The starting design was a 94-residue minibinder that laid the face of its β-sheet across a mostly helical patch of its target, a bacterial nuclear transport factor 2 family protein. Every structure and outcome here came from a computed prediction, with nothing measured in an assay.

Target sequence: MKELIETFYTGLNEQNAEKMISCYHEDVVFEDPAFGKLNSDRAKKMWKMLCKNGKDMKIEFSKIEANDQKGSAHWEAWYTFSQTGRSVHNSIDAEFEFKDGKIIKHIDHFNLHQWASQAIGWKGKLLGGTNFFKKKLQQQTNRLLDKF

Starting binder sequence: DIELEEVDKPVEIDIEMNGDNEDLDVDAFVFRPVGSTSEIVYVAVYVFWYNPVAEEYQEDIVIFLWNDDGSDTPPEVRVKYDGDTGEVTARLLN

Structure prediction before any mutation:
């Protein structure tokens, strides 16, 4: 299953959403701090959107561990946040669960406050650790996803 | 990094519209630094809207200082959308 995780992140670094989605089980569930919990269709749609809009994104991944049921990886992303033009360096720890040789559960963990400080600036540094900010960000990302 | 806590105090929001905007979303909350004993607290007002003049979605967070004197009086905010300019503004009323 390590090769499956490697294929997934190789797809992201190539902005190849179809390669990423091919690693997902049809019933996958995804979660991260920025989007919240997404069902299968929305998780796939999210990666299509991020690959389309993130042409300058660079990915590095490491510390891949996996067995037949569970996996983990560390990955980092460098990109421009299009809404502000600010540079972002995000550091993410991923957890995976597998079914039928595919990813059925995917949880990304990252520091939302640090992300907000980079992406938004002083308002993100001030408010990015609040539940209010997290709630509003998740509302906005899901609105973008709805319109994609 | 300063740790913040939300204050359990409602914000009264008055919305004035010049023209329609189905996408207008307004929310607000009160916060302070953890451990603060000051009567001065902060009011954050979040606005999101489609700007028909710029032809794009816009958002902003506007932050006000507000004196919490311990009474039941809430902070009061006016948000104004002007469809002629596509602008949204917020101001504290008290």
């Amino acid at each position: 299953m390590k090769e499956l995780i490697e294929t997934f992140y190789t797809g992201l670094n190539e902005q190849n959403a179809e390669k990423m989605i091919s690693c997902y089980h049809e019933d996958v569930v995804f979660e991260d701090p920025a989007f919240g919990k997404l069902n299968s269709d929305r998780a796939k749609k999210m990666w299509k959107m991020l690959c389309k809009n993130g042409k300058d994104m660079k990915i590095e991944f490491s510390k891949i561990e996996a067995n037949d049921q569970k996996g983990s990886a560390h990955w980092e992303a460098w990109y421009t946040f299009s809404q502000t033009g600010r540079s972002v360096h995000n550091s993410i720890d991923a957890e995976f669960e597998f079914k039928d040789g595919k990813i059925i559960k995917h949880i990304d963990h990252f520091n939302l406050h640090q992300w907000a400080s980079q992406a938004i600036g002083w308002k993100g540094k001030l408010l990015g650790g609040t539940n209010f900010f997290k709630k509003k960000l998740q509302q906005q990302t899901n609105r973008l996803l709805d319109k994609f | 990094d300063i740790e913040l806590e939300e204050v359990d105090k409602p914000v009264e929001i008055d919305i004035e519209m010049n023209g329609d905007n189905e996408d207008l979303d307004v929310d607000a909350f009160v916060f302070r630094p953890v451990g603060s004993t000051s009567e001065i607290v902060y009011v954050a007002v979040y606005v999101f809207w489609y700007n028909p003049v710029a032809e794009e979605y816009q958002e902003d967070i506007v932050i006000f200082l507000w004196n919490d004197d311990g009474s039941d009086t809430p902070p009061e905010v006016r948000v104004k959308y002007d469809g002629d300019t596509g602008e949204v503004t917020a101001r504290l009323l008290n």

The binder's L4, F29, F31, Y46, I61 and I63 covered a largely hydrophobic surface formed by target W122, L126, L127, T130 and F132. Beside it lay the target's basic K123, K136, R143 and K147, met by binder D25, D27, F48, Y57 and D60. Each mutant was made from the best design so far, called the parent sequence, and compared with it.

The first mutant, D27Y, replaced a strand 3 aspartate that rested against target F132 and formed a salt bridge with target K136. It was far less likely to bind, by the model. No reliable pose emerged, so the cause is an inference: the ring may have been too bulky, or the charge pair too valuable to lose.

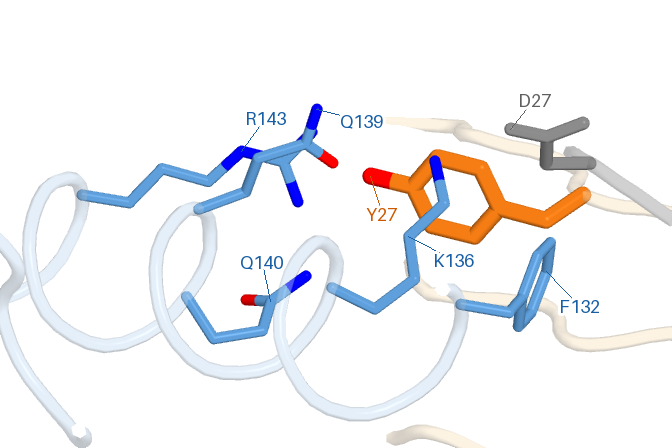
D27Y laid onto the parent's pose near target F132 and K136, with the old side chain gray, the new one orange and target residues blue. Each close-up shows one of several predicted models, with close polar atoms joined by dashes; a bond that most other predictions lack is treated as absent in the text.

On strand 5, I63F changed an isoleucine that touched target W122. The replacement was predicted to be harmless but brought no gain, and was not kept. The phenylalanine also reached target K123, L126 and L127, so broader contact alone was evidently not enough.

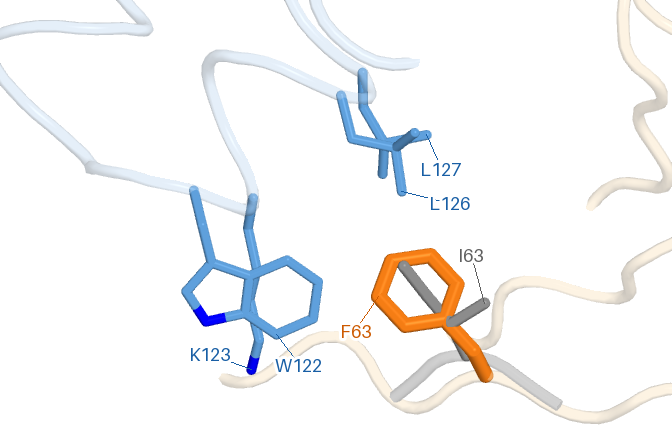
I63F with target W122, K123, L126 and L127.

Y46R put arginine in place of a strand 4 tyrosine lying against target F132 and K136. The modelled interaction got much weaker, and the binder could no longer be placed with confidence. A positive charge probably sat badly so near target K136 and R143.

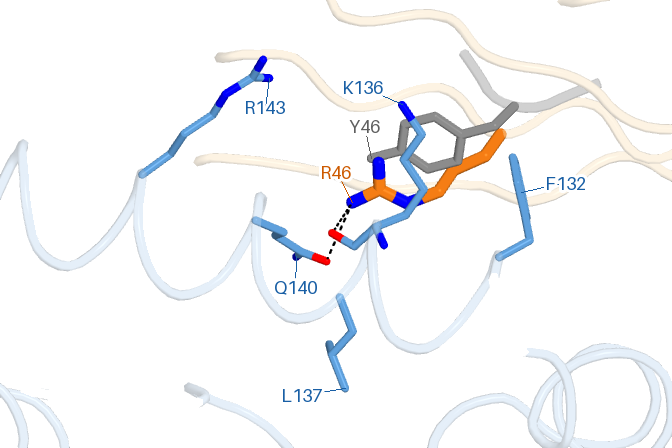
Y46R among target F132, K136, Q140 and R143.

Binder D25, on strand 3, formed salt bridges with target K136 and R143, and D25K reversed its charge. This was predicted to be very harmful. There was no trustworthy pose to inspect, but repulsion between the lysine and those basic residues is the likely explanation.

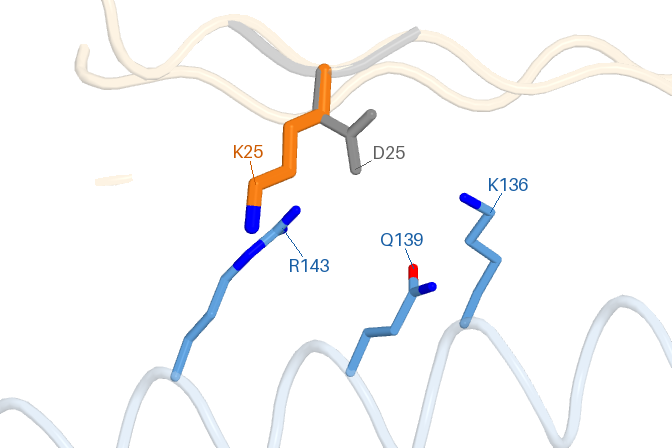
D25K laid onto the parent's pose beside target K136, Q139 and R143.

I63M exchanged the branched isoleucine next to target W122 for a flexible methionine. By the model, binding was about as likely as before, and the starting design remained the parent sequence. Methionine kept that contact and added target L127, apparently serving as an equivalent hydrophobic cover.

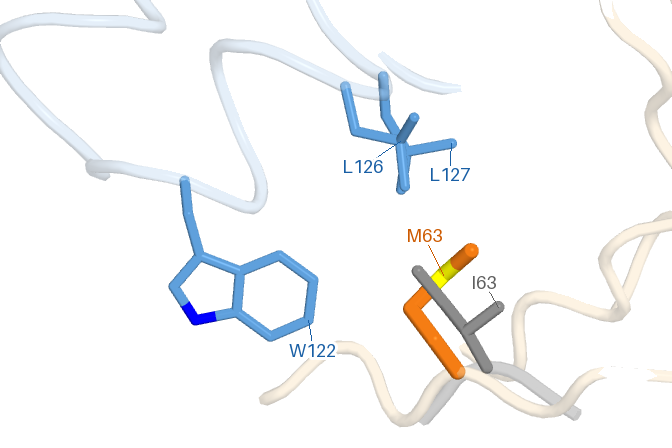
I63M with target W122, L126 and L127.

In F29Q, a strand 3 phenylalanine that leaned on target F132 became glutamine. The modelled interaction got much stronger, and this mutant became the parent sequence. Glutamine still touched target F132, while binder F31 now reached target T130 and F132. Binder I2 also met target L126, and binder D25 stopped packing against target R143. Removing the ring may have let neighbouring binder F31 settle onto the target, although that is unlikely to be the whole reason, since I63M produced the same F31 contacts without benefit.

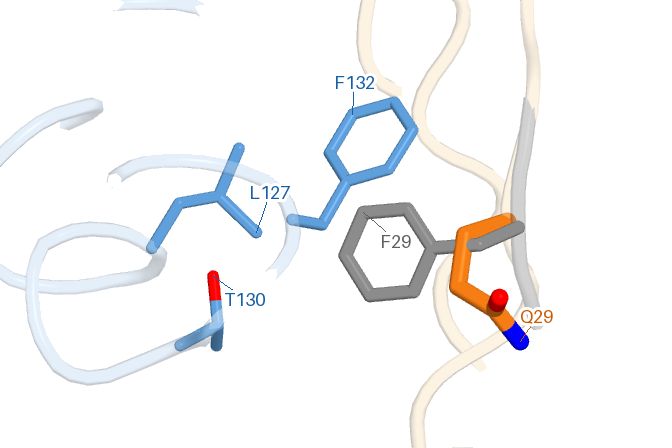
F29Q with target L127, T130 and F132.

E59A shortened a strand 5 glutamate that lay against target Q140. The replacement was predicted to be helpful, and it joined F29Q in the parent sequence. Alanine only grazed target Q83 and Q140, but the surroundings shifted. Binder Y46 moved its hydrogen bond from target R143 to Q140, binder D23 formed a salt bridge with target K147, and binder D25 packed against target R143 again, while binder I2 left target L126. The long, charged glutamate may have kept this part of the sheet from seating well.

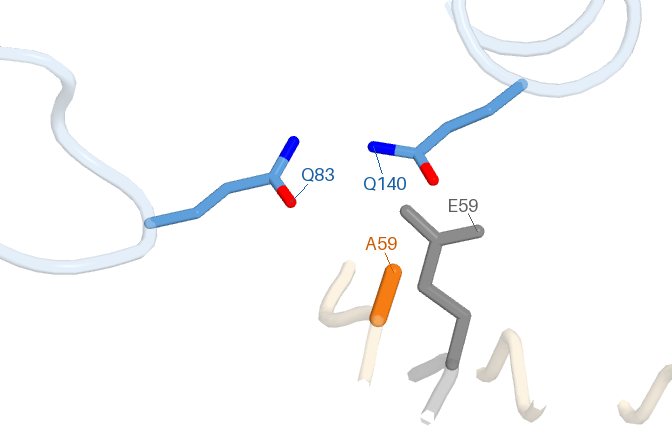
E59A with target Q83 and Q140.

At the binder's N terminus, D1A replaced an aspartate in contact with target H113. The modelled interaction stayed much the same, and the parent sequence was retained. Alanine scarcely reached the histidine, which suggests that this contact contributed little.

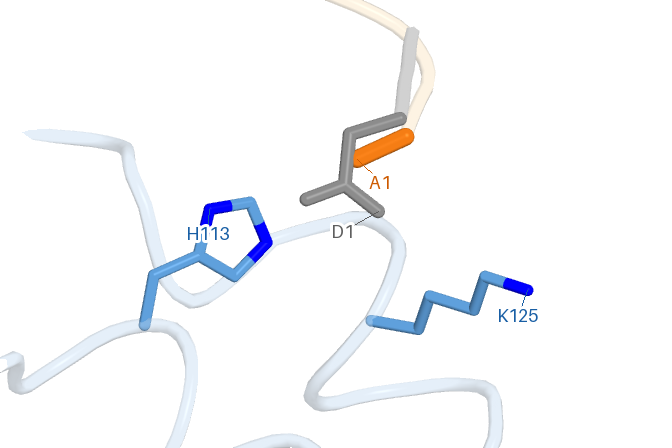
D1A near target H113 and K125.

D23E lengthened the loop aspartate that paired with target K147. It was predicted to be harmless, with no advantage. Glutamate made the same salt bridge, the loop and lysine presumably being flexible enough to absorb an extra methylene.

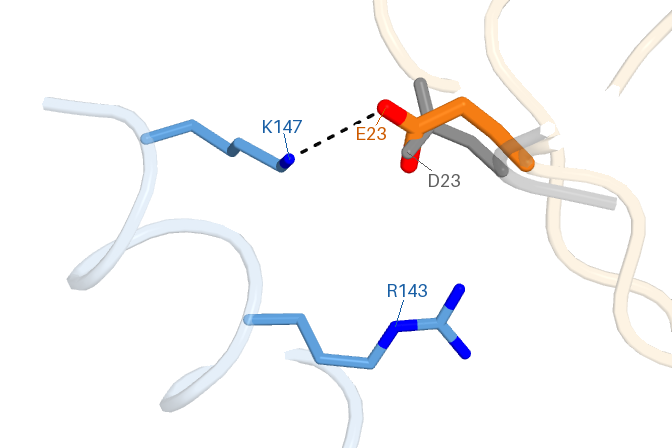
D23E with target R143 and K147.

I63V trimmed the isoleucine that, in this parent sequence, touched target W122, K123, L126 and L127. The mutant was about equally likely to bind, by the model. Valine held on to target W122 alone. Together with phenylalanine and methionine, it suggested that hydrophobic side chains of quite different sizes could do this job.

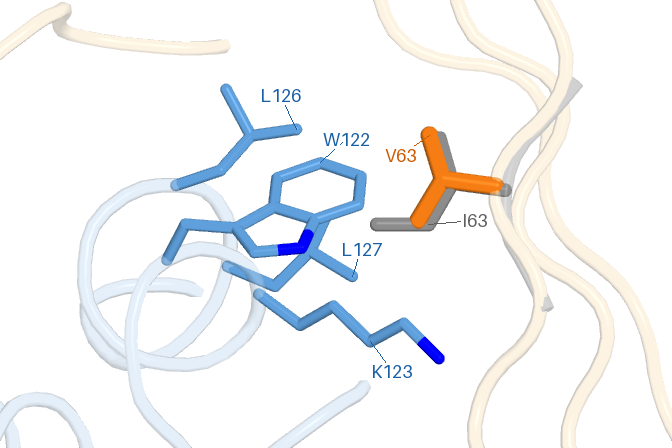
I63V with target W122, K123, L126 and L127.

Y42F removed the hydroxyl from a strand 4 tyrosine resting on target L126. Little changed in the strength of the modelled interaction. Phenylalanine lay against the same leucine, so the ring probably supplied the contact.

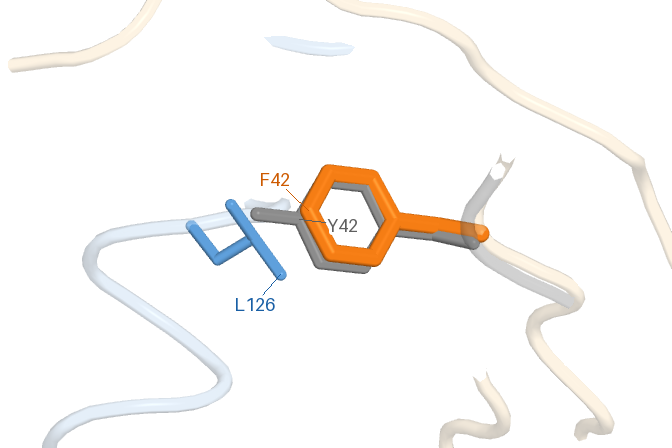
Y42F beside target L126.

A59S added a hydroxyl to the alanine that sat just within reach of target Q83 and Q140. The predicted effect was neutral, and alanine stayed. Serine hydrogen-bonded to both glutamines, but those bonds may only have repaid the cost of taking polar groups out of water.

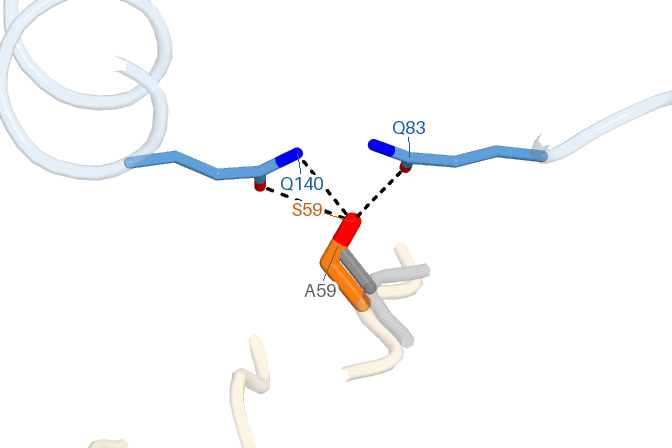
A59S with target Q83 and Q140.

On strand 3, A28I enlarged an alanine that only brushed target F132. By the model, binding became neither more nor less likely. Isoleucine engaged that ring no further, and binder A44 lost contact with target L127. Side chains alternate along a strand, so this one probably pointed away from the face carrying binder D27 and Q29.

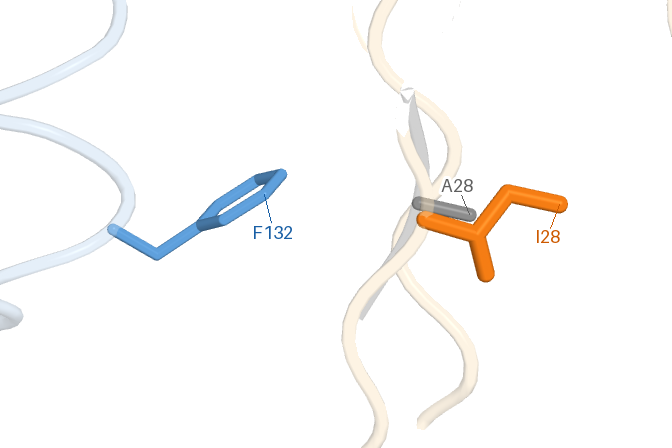
A28I near target F132.

D60M swapped the strand 5 aspartate that formed a salt bridge with target K123 for methionine. The replacement was predicted to be harmless, though it was not carried forward. Methionine found no stable partner, binder F48 lost target L144, and binder I61 lost target L127. The contacts do not explain why these losses cost so little, although exposed salt bridges often contribute only modestly.

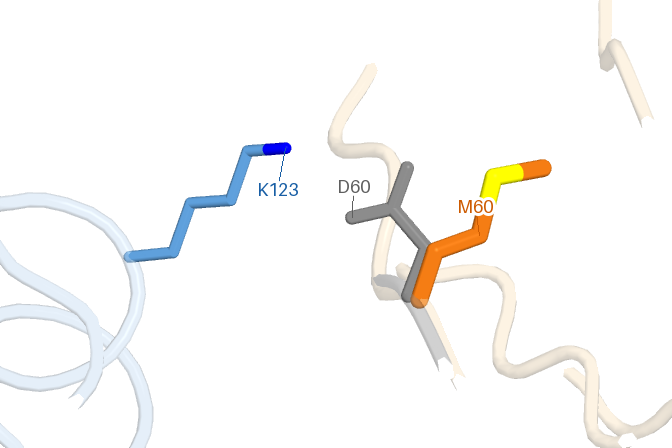
D60M beside target K123.

A59V placed a branched side chain where alanine had lightly touched target Q83 and Q140. The modelled interaction was about as strong as the parent's. Valine packed against target Q83, and gains elsewhere, including a salt bridge from binder D25 to target K136, came with the loss of binder Y57's packing against target K147. The position seemed to accept small, uncharged residues whether polar or not.

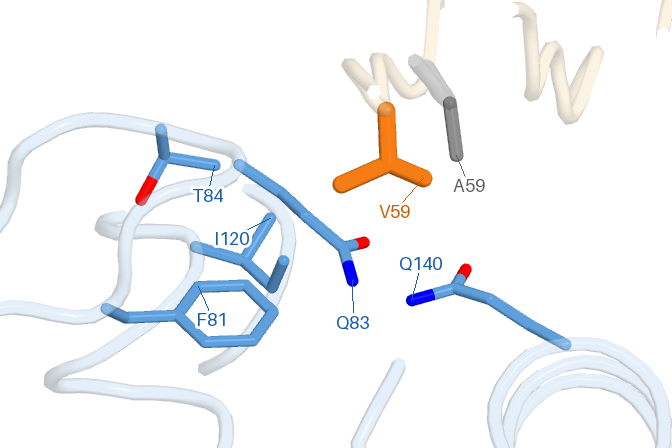
A59V among target F81, Q83, T84, I120 and Q140.

Y46N replaced the tyrosine that lay against target F132 and K136 and now hydrogen-bonded to target Q140. This mutant was about as likely to bind as the parent sequence, by the model. Asparagine preserved all of those interactions. The ring therefore looked dispensable, and arginine's earlier effect more likely reflected its charge or length, though it was tested in a different parent.

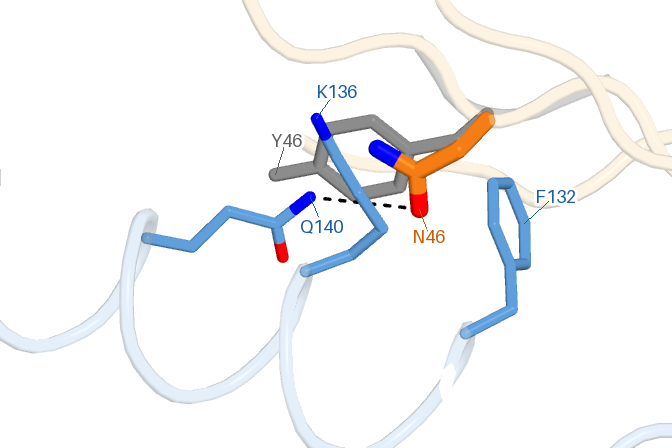
Y46N with target F132, K136 and Q140.

D25T removed the charge from the aspartate that packed against target R143 and formed a salt bridge with it. The change was predicted to be harmless, without being helpful. Threonine hydrogen-bonded to that arginine, as did the backbone of binder D23, which may have made up for the lost ion pair.

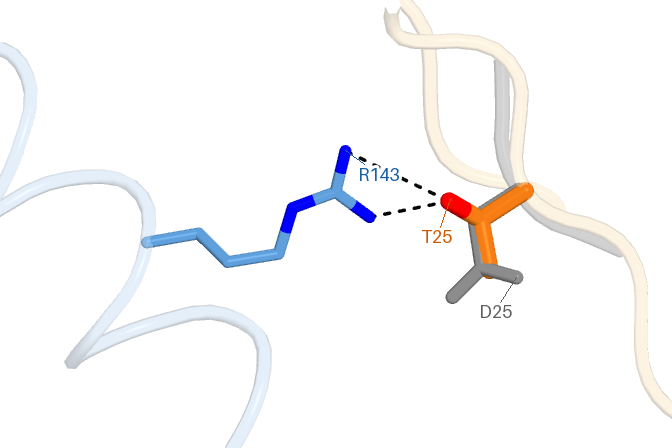
D25T beside target R143.

D25Q offered target R143 a longer, neutral amide in place of the same aspartate. The modelled interaction held steady, and the parent sequence was unchanged. Glutamine lay along the arginine and hydrogen-bonded to it. In this background a neutral polar partner seemed sufficient, which points to the added positive charge as the trouble with lysine.

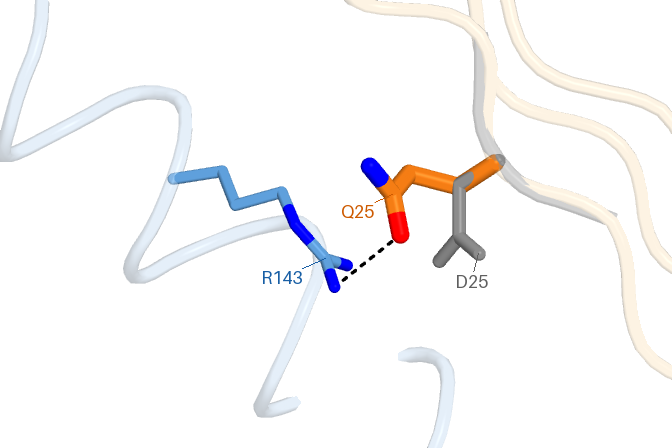
D25Q beside target R143.

The best design overall carried F29Q and E59A. It had a confidently predicted interface and was far more likely to bind than the starting design, by the model.

Final binder sequence: DIELEEVDKPVEIDIEMNGDNEDLDVDAQVFRPVGSTSEIVYVAVYVFWYNPVAEEYQADIVIFLWNDDGSDTPPEVRVKYDGDTGEVTARLLN

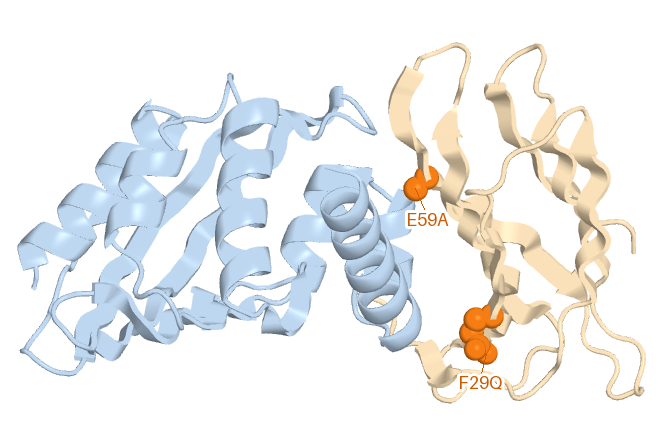
The whole final complex, with the target pale blue, the binder pale orange and the side chains changed by F29Q and E59A as orange spheres.

For this target, the predictions favored a sheet that covered the hydrophobic patch and met the basic residues beside it with acidic or neutral polar groups. Binder L4, F31, Y42, A44, I61 and I63 covered the surface running from target W122 to F133, while binder F48 and Y57 lay along the helix from target Q140 to K147. Of these, only binder positions 42 and 63 were varied, and both accepted other hydrophobic side chains. The predicted gains came from glutamine in place of phenylalanine at binder position 29, against target F132, and from a small, uncharged residue in place of glutamate at binder position 59, near target Q83 and Q140.

Along the basic stretch, the predictions favored keeping binder D27 opposite target K136, an acidic or neutral hydrogen-bonding residue at binder position 25 for target R143, and tyrosine or asparagine at binder position 46. The replacements tried at binder positions 1, 23, 28 and 60 made little difference, and extra contacts alone did not improve a design. The choices to avoid, by the model, were a bulky ring in place of binder D27 and a positive charge at binder position 25 or 46.